# Antibody interface review: Pyroglyphidae cytidine deaminase

This site on cytidine deaminase from Pyroglyphidae posed a mixed chemical problem. Acidic side chains lay beside a helical surface of amides, aliphatic groups and a tyrosine, so a binder had to cover nonpolar patches while compensating polar groups for the water they lost.

Target sequence: MMMITKEEILNLIQIARNSLVYSYCPYSHFPVACALLCHDDTIYTGCNVENAAYFGSICAERTAIVKAVSSGHRKFRAIAITSNLMNDICAPCGNCRQFMVEFGKDLIVILANHK

Starting antibody Fv: VH: DVQLQESGPGLVKPSQSLSLTCTVTGYSITSRYSWNWIRQFPGNELEWMGYIRYDGSTKYNPSLKSRISITRDTSKNQFFLQLNPVTTEDTATYYCARAHLVQSPFEYWGQGTLVTVSA VL: DIKMTQSPSLMSASPGEKVTMTCSASSSVIVVYWYQQKPRSSPKPWIYLTDLLFSGVPARFSGSGSGTSYSLTISSMEAEDAATYYCQQGLNFPFTFGAGTKLEIK

Structure prediction before any mutation:
């Protein structure tokens, strides 16, 4: 497992939380955001973008990964994922897990609630 | 304690090269972090110039184009700024600074060195 | 490049007054950093990730904001708070700073 410091974890979570305000979730009312840390310490943020035809929606994790890949980054250290849940943790869905595994088995996944 | 100290000539002529040294004590520049150059113009405006990371990789402000080079001597725990050619617009106080890898809050700064570019 | 605009460029406050200064970005950013600089000294990190205080920063300081609009607030001005404050966006290269707000004590 790739090394990440406690300070890096906390900072990445805060960046993810600051991204929640950009979520487009008029159907679920469930904002999700993430912060993706690349090997060169570049950070890409993402948030969920929903569509009325549910299958057209894109999760926060995928928005961040496609931004990173289209910007030339394919090696990732960690991803922090957060939502507006106060006491529960939002885990990636099956599609997002499959998408993340494509870019490496060493990707550290950090799940955080709102607090 | 981590300390950074800038050194180099205080006066440089236009069209020549500016060379500065940052000497780091209390922490190895190859262990972690990014090692940055930041300058402050006479009107107090701050500009991030670029960094060299612990692994030797560099990143530069595009505004400096091909004029900037940041290198290091790991045996002396020093990193260097070269800016060539310079104009009077490069007159500034030059700082070296250490930044956190995940984020770029410049947590340790040198005391700064004034470089005047004039004929 | 994302331009950071600070307002006002100069302000004064009496001891005990609440102080608020602003920092706006030319396009949306995620987080902002703040630095305090006193004459003949290098900048000191003050606030990171928009609203987290660096070690040693008095609790009377706070930060807030999102999108393009950010602020630094001092709940009760003290003489030692007279300084120039710079904001910085740090998630987009190149890193860019505001021009500073100079805060003086009355």
């Amino acid at each position: 497992m790739m090394m990440i410091t406690k300070e890096e974890i906390l900072n990445l979570i805060q960046i993810a939380r600051n991204s929640l305000v950009y979520s487009y979730c008029p159907y679920s009312h469930f904002p999700v955001a993430c912060a993706l840390l690349c090997h060169d310490d570049t950070i890409y943020t993402g948030c969920n973008v929903e569509n009325a035809a549910y299958f057209g929606s894109i999760c926060a994790e995928r928005t961040a990964i496609v931004k990173a890949v289209s910007s030339g980054h394919r090696k990732f250290r960690a991803i922090a994922i957060t939502s507006n849940l106060m006491n529960d943790i939002c885990a990636p869905c099956g599609n997002c897990r499959q998408f993340m595994v494509e870019f490496g088995k060493d990707l550290i996944v950090i799940l955080a609630n709102h607090k | 304690d981590v300390q950074l100290q800038e050194s180099g000539p205080g006066l440089v002529k236009p069209s020549q090269s500016l060379s500065l040294t940052c000497t780091v004590t209390g922490y190895s520049i190859t262990s972690r972090y990014s090692w940055n150059w930041i300058r402050q113009f006479p009107g107090n405006e701050l500009e991030w110039m670029g960094y060299i990371r612990y692994d030797g990789s560099t990143k530069y402000n595009p505004s400096l184009k091909s004029r900037i080079s940041i290198t290091r001597d790991t045996s002396k725990n020093q990193f260097f700024l070269q800016l060539n050619p310079v104009t009077t617009e490069d007159t500034a106080t030059y700082y070296c600074a250490r930044a956190h890898l995940v984020q770029s809050p410049f947590e340790y700064w040198g005391q700064g060195t004034l470089v005047t570019v004039s004929a | 490049d994302i331009k950071m605009t600070q307002s006002p460029s100069l302000m004064s406050a009496s001891p005990g007054e609440k102080v608020t200064m602003t920092c706006s970005a030319s396009s949306s950013v995620i987080v902002v950093y703040w630095y305090q600089q006193k004459p003949r000294s290098s900048p000191k990190p003050w606030i990171y990730l928009t609203d987290l205080l660096f070690s040693g920063v008095p609790a009377r300081f706070s930060g807030s904001g999102s999108g393009t609009s950010y602020s630094l607030t001092i709940s009760s001005m003290e003489a030692e708070d007279a300084a120039t404050y710079y904001c910085q966006q740090g998630l987009n290269f190149p890193f860019t700073f505001g021009a500073g707000t100079k805060l003086e004590i009355k």

Every structure here was predicted, and every verdict on binding was computed from those models rather than measured. Numbering ran sequentially along each chain, not by an antibody scheme.

At the start, heavy-chain Arg32 and Arg53 formed salt bridges with target Glu8 and Asp41, respectively, while the light chain covered the target helix from Asn11 to Tyr22. Each candidate was built from and compared with the reference, the best design up to that point.

## Light-chain V29G + L49V

According to the prediction, light-chain V29G + L49V made the binder far worse at holding the target. Light-chain Val29 had made a backbone hydrogen bond to target Tyr22, and Leu49 had rested against target Asn11, Gln14 and Ile15. The candidate could not be placed reliably. A more flexible loop or reduced helix coverage may have been responsible.

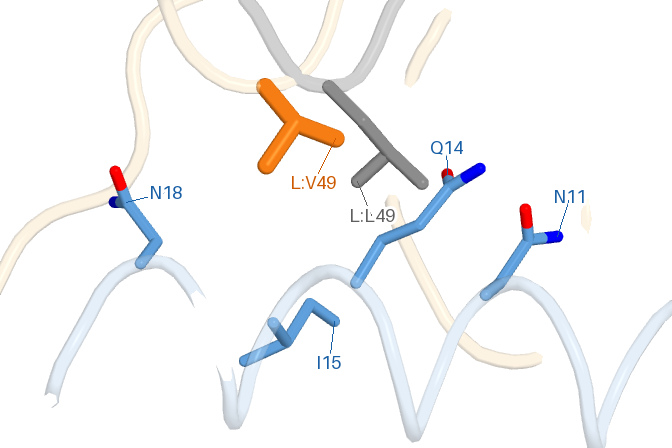
Light-chain L49V is shown with the old side chain in gray, the new one in orange, and target Asn11, Gln14, Ile15 and Asn18 in blue. Here and below, any dashes link polar atoms that lie close in one sampled model; some don't hold up in repeat predictions, and the text doesn't count them.

## Heavy-chain L101R + V102A

For the heavy-chain L101R + V102A candidate, predicted binding deteriorated sharply. Heavy-chain Leu101 and Val102 had lain against target Asp41 and Glu8, respectively, and no dependable arrangement emerged without them. Arginine can complement acids, but any such attraction apparently failed to replace the fit of these aliphatic side chains.

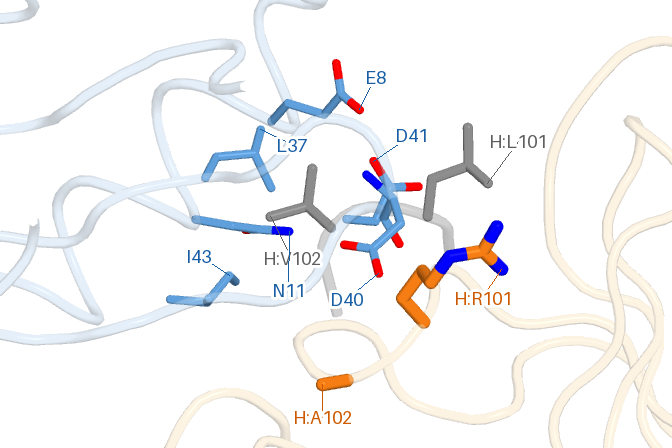
Heavy-chain L101R + V102A is overlaid on the reference pose near target Glu8, Asn11, Asp40 and Asp41.

## Heavy-chain V102K + light-chain I30L

Versus the reference, heavy-chain V102K + light-chain I30L was predicted to bind far worse. The valine had contacted target Glu8, while the isoleucine had touched target Asn18, Tyr22 and Thr45, with a backbone hydrogen bond to Asn18. The new complex was too uncertain to interpret, although both edits removed beta-branched shapes that may have suited the surface.

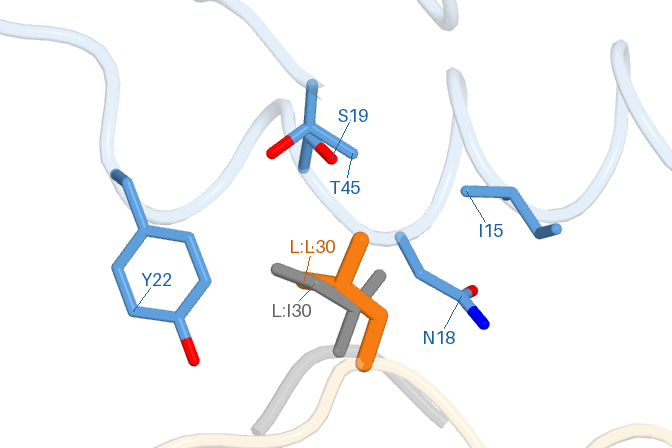
Light-chain I30L is shown near target Asn18, Tyr22 and Thr45.

## Light-chain S28M + I30G

Modelled binding under light-chain S28M + I30G was severely impaired. Both original residues had met target Tyr22, and the candidate had no trustworthy placement. Glycine removed the side chain that also reached target Asn18 and Thr45, a plausible cost that could not be separated from the effect of methionine.

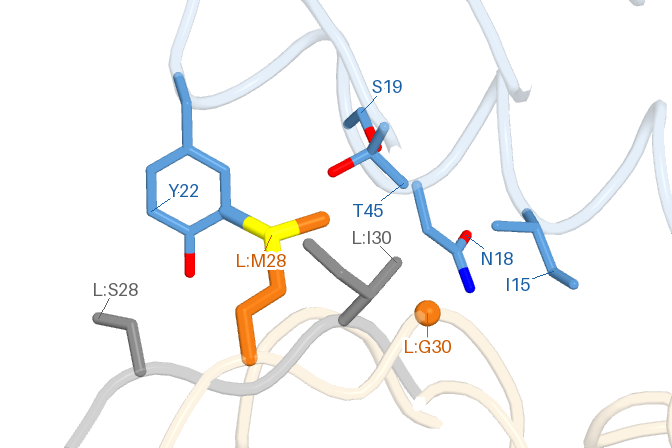
Light-chain S28M + I30G is shown with target Asn18, Tyr22 and Thr45.

## Heavy-chain R53D + light-chain L91V

Heavy-chain R53D + light-chain L91V was a large predicted loss for binding. The arginine had leaned on target Asp40 and paired with Asp41, and the leucine had covered target Ile15. No reliable pose resulted. Putting a carboxylate beside these acids probably introduced repulsion, and the shorter valine may also have cost packing. The starting design remained the reference.

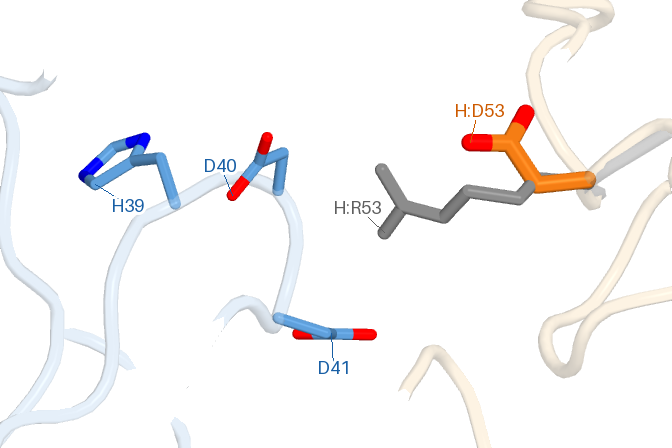
Heavy-chain R53D is overlaid on the reference pose beside target His39, Asp40 and Asp41.

## Heavy-chain S34H + light-chain I30V

Heavy-chain S34H + light-chain I30V gave a tighter predicted binder than the reference and was carried forward. Where serine had made no consistent contact, heavy-chain His34 pressed against target Asp41 and hydrogen-bonded to it. Light-chain Val30 still met target Asn18 and Thr45, although this model lacked the earlier Tyr22 contact and backbone bond.

Heavy-chain Arg53 also gained a hydrogen bond to the target His39 backbone, and heavy-chain Val102 reached target Asn11. Histidine's longer polar reach was a plausible benefit, but neither edit was tested alone.

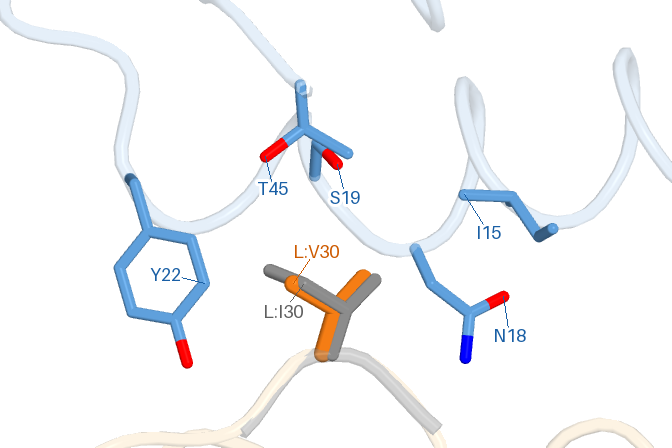
Light-chain I30V is shown beside target Asn18, Tyr22 and Thr45.

## Heavy-chain V102L + light-chain V30R

According to the prediction, heavy-chain V102L + light-chain V30R left the binder much less able to hold the target. Heavy-chain Val102 had nestled among target Glu8, Asn11, Leu12, Leu37 and Ile43, and light-chain Val30 against target Asn18 and Thr45. The larger replacements may have crowded these spaces, but the candidate's position was too uncertain to confirm that.

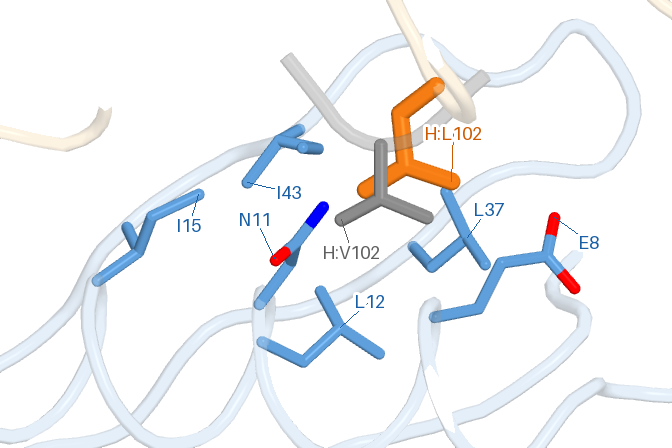
Heavy-chain V102L is shown among target Glu8, Asn11, Leu12, Leu37 and Ile43.

## Heavy-chain S104R + light-chain V29I

With heavy-chain S104R + light-chain V29I, predicted binding improved, and both edits entered the reference. Unlike the serine, which had no steady partner, heavy-chain Arg104 hydrogen-bonded to the target Asp41 backbone and lay against Ile43. Light-chain Ile29 kept the backbone bond to target Tyr22, and heavy-chain Arg32 gained a bond to the target Met3 backbone. Arginine's length and hydrogen-bond donors may have helped span a gap.

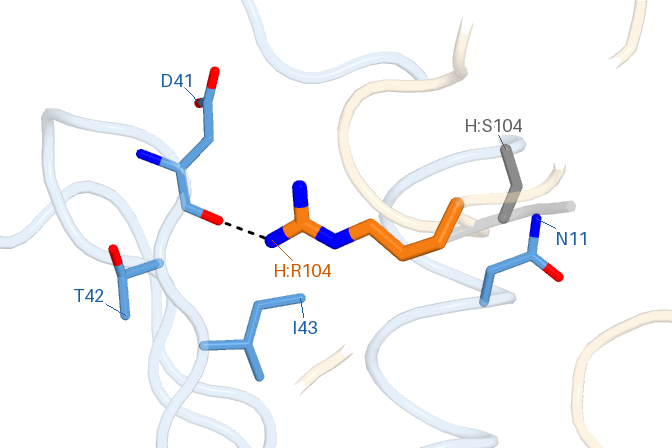
Heavy-chain S104R is shown with target Asn11, Asp41, Thr42 and Ile43.

## Heavy-chain Y33R + light-chain L49Y

Against the reference, heavy-chain Y33R + light-chain L49Y was computed to bind better, and the pair was kept. Heavy-chain Arg33 formed a salt bridge with target Glu7 from a previously unengaged position. Light-chain Tyr49 preserved leucine's contacts with target Asn11, Gln14 and Ile15 and added a backbone hydrogen bond to Asn18.

Light-chain Leu52 also reached target Gln14. Together, these gains apparently outweighed light-chain Ser28 losing its packing against target Tyr22 and light-chain Val30 losing a backbone bond to target Asn18, which came and went between models.

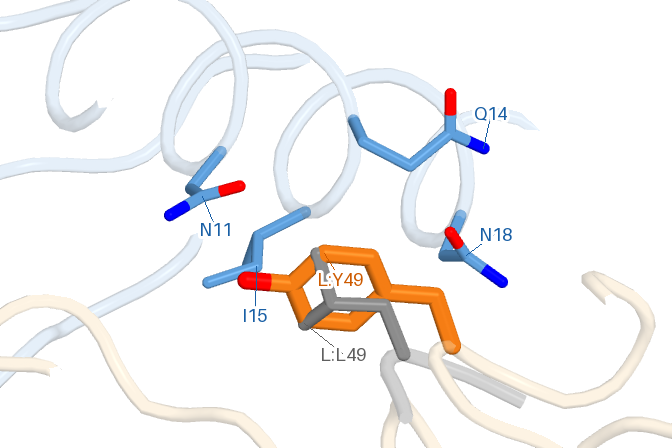
Light-chain L49Y is shown against target Asn11, Gln14, Ile15 and Asn18.

## Heavy-chain R104L + light-chain I29V

Expected binding under heavy-chain R104L + light-chain I29V was greatly impaired. In the current reference, heavy-chain Arg104 rested on target Asn11, and leucine did likewise. Light-chain Val29 retained the backbone bond to target Tyr22, so local contacts explained little. Farther away, heavy-chain Lys59 lost its bonds to target Asp40 and Thr42. That may have mattered more than the new hydrogen bonds from heavy-chain Arg53 and Tyr54 to the same acidic region.

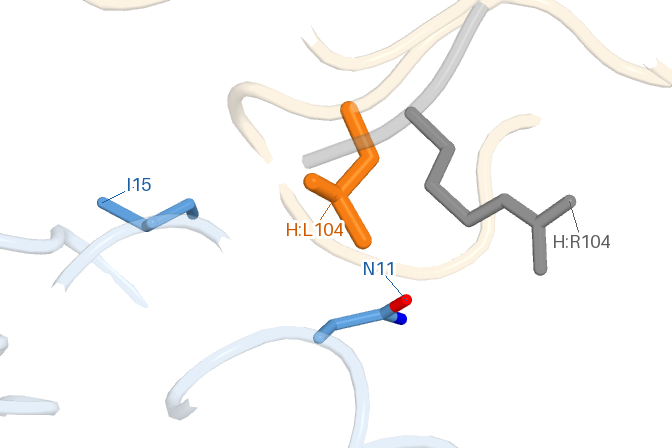
Heavy-chain R104L is shown near target Asn11 and Ile15.

## Heavy-chain K59R + light-chain T50N

Heavy-chain K59R + light-chain T50N was a predicted gain for binding and became the reference. Arginine retained lysine's salt bridge to target Asp40 and hydrogen bond to Thr42, and also bonded to the Asp40 backbone. Heavy-chain Leu101 gained packing against target Asp41. Light-chain Asn50, like threonine, only grazed target Asn18. The contacts suggested a benefit from the broader guanidinium group, though the edits were not separated.

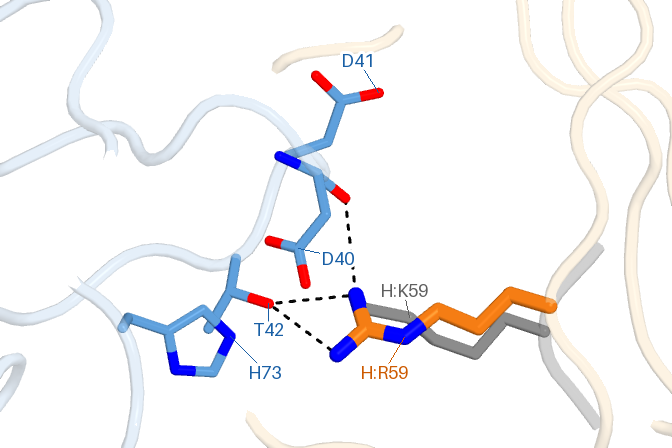
Heavy-chain K59R is shown with target Asp40, Asp41, Thr42 and His73.

## Light-chain S28L + N50Q

Light-chain S28L + N50Q produced a looser predicted binder than the reference. Both positions had been marginal. Now the leucine met target Tyr22 and the glutamine hydrogen-bonded to target Asn18. Light-chain Val30 regained its backbone bond to that asparagine, while light-chain Val31 lost contact with it. The added interactions brought no net benefit, and the contacts did not clearly explain why.

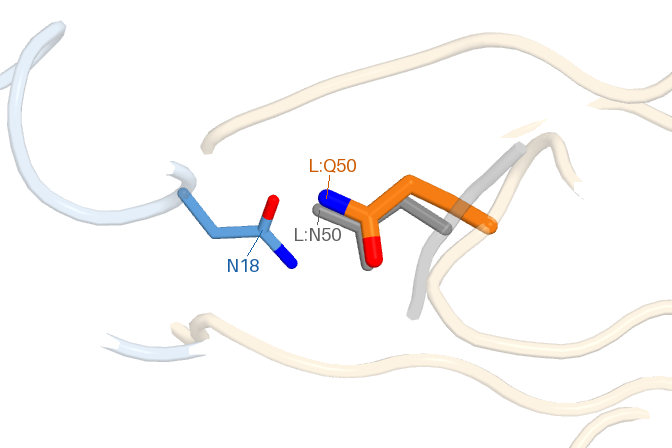
Light-chain N50Q is shown beside target Asn18.

## Heavy-chain R104Q + light-chain S28Y

In the prediction, heavy-chain R104Q + light-chain S28Y made the binder far worse at holding the target. The glutamine lost arginine's contact with target Asn11, while the tyrosine settled against target Tyr22. Heavy-chain Arg32 reached target Met3, but heavy-chain Arg59 lost its bond to the target Asp40 backbone, and light-chain Val31 left target Asn18. These scattered changes suggested a less favorable seating of the antibody.

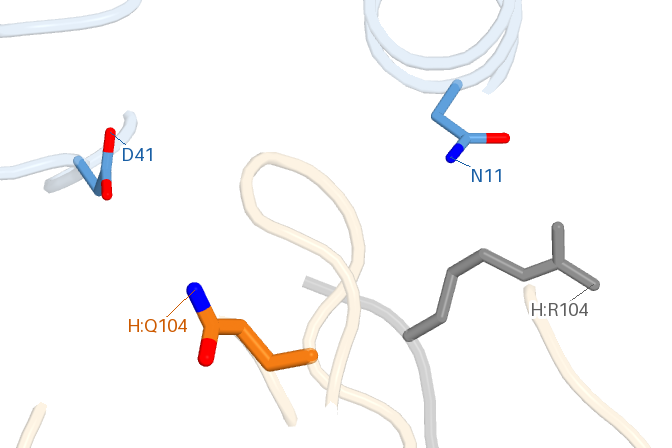
Heavy-chain R104Q is shown near target Asn11 and Asp41.

## Heavy-chain Y54R + light-chain S28W

For heavy-chain Y54R + light-chain S28W, modelled binding deteriorated greatly. Heavy-chain Tyr54 had merely brushed target Arg77, and its replacement put a positive charge close to that residue. Light-chain Trp28 gained packing against target Tyr22, as did heavy-chain Arg53 against target Asp40. Charge repulsion, the bulk of tryptophan, or both could have outweighed those additions.

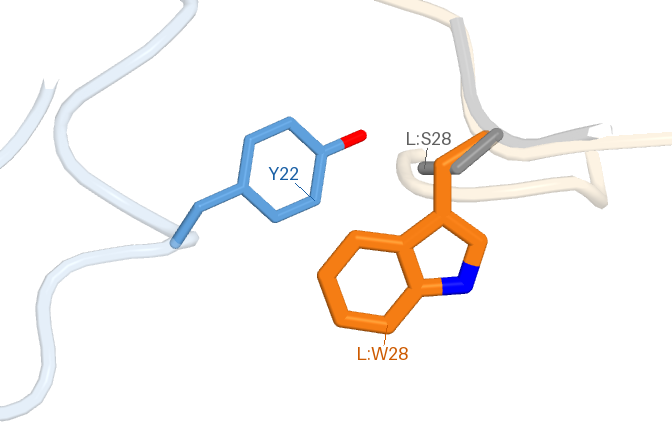
Light-chain S28W is shown beside target Tyr22.

## Light-chain I29Q + L52S

Versus the reference, light-chain I29Q + L52S was predicted to bind worse. The glutamine traded the backbone bond to target Tyr22 for a hydrogen bond to Thr45, and the serine gave up leucine's contact with target Gln14. Light-chain Val30 also withdrew from target Asn18 and Thr45, and heavy-chain Val102 from target Leu37. The new polar contact apparently could not repay the lost packing.

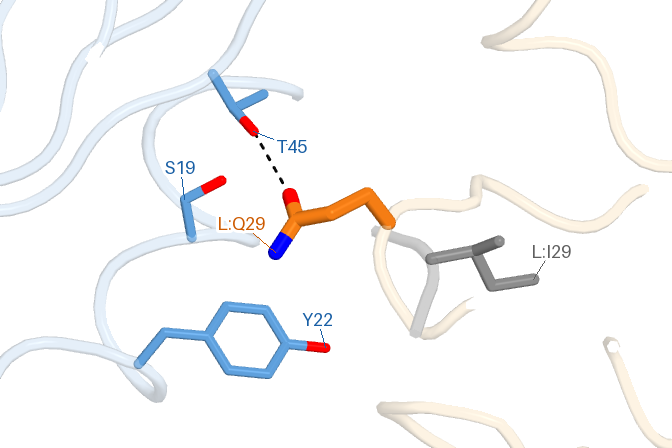
Light-chain I29Q is shown with target Ser19, Tyr22 and Thr45.

## The resulting design

The best design carried heavy-chain Y33R + S34H + K59R + S104R and light-chain V29I + I30V + L49Y + T50N. It was predicted to bind far better than the start, with a confidently modelled interface.

Final sequence: VH: DVQLQESGPGLVKPSQSLSLTCTVTGYSITSRRHWNWIRQFPGNELEWMGYIRYDGSTRYNPSLKSRISITRDTSKNQFFLQLNPVTTEDTATYYCARAHLVQRPFEYWGQGTLVTVSA VL: DIKMTQSPSLMSASPGEKVTMTCSASSSIVVVYWYQQKPRSSPKPWIYYNDLLFSGVPARFSGSGSGTSYSLTISSMEAEDAATYYCQQGLNFPFTFGAGTKLEIK

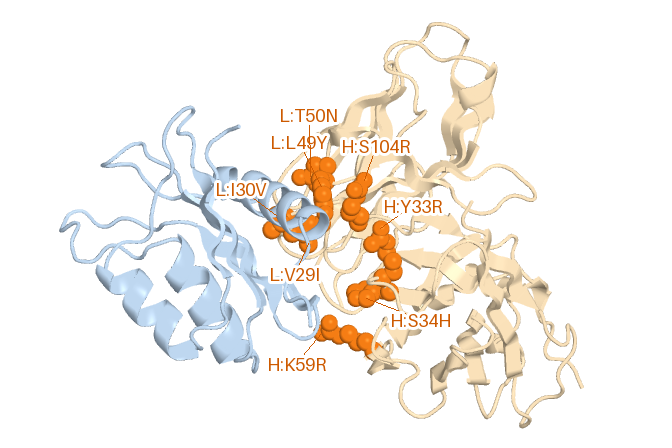
The whole final complex is shown with the target in pale blue, the binder in pale orange, and side chains that differ from the start as orange spheres.

## What the target wanted

The predictions favored positive charges and hydrogen-bond donors facing the target's acids. Heavy-chain Arg32 and Arg33 served target Glu8 and Glu7, while heavy-chain His34, Arg53 and Arg59 engaged target Asp40 and Asp41. Heavy-chain Arg104 also appeared worth keeping, although its contacts varied.

Packing favored compact valines at heavy-chain 102 and light-chain 30, with leucine at heavy-chain 101. Light-chain Tyr49, Leu52 and Leu91 covered the target helix, and light-chain Ile29 and Gly67 held target Tyr22 through backbone bonds.

The predictions disfavored candidates that replaced those valines, enlarged light-chain Ser28, put an acid at heavy-chain 53, or put arginine at heavy-chain 54 beside target Arg77. Because every edit came paired with another, these single-position preferences remained inferences.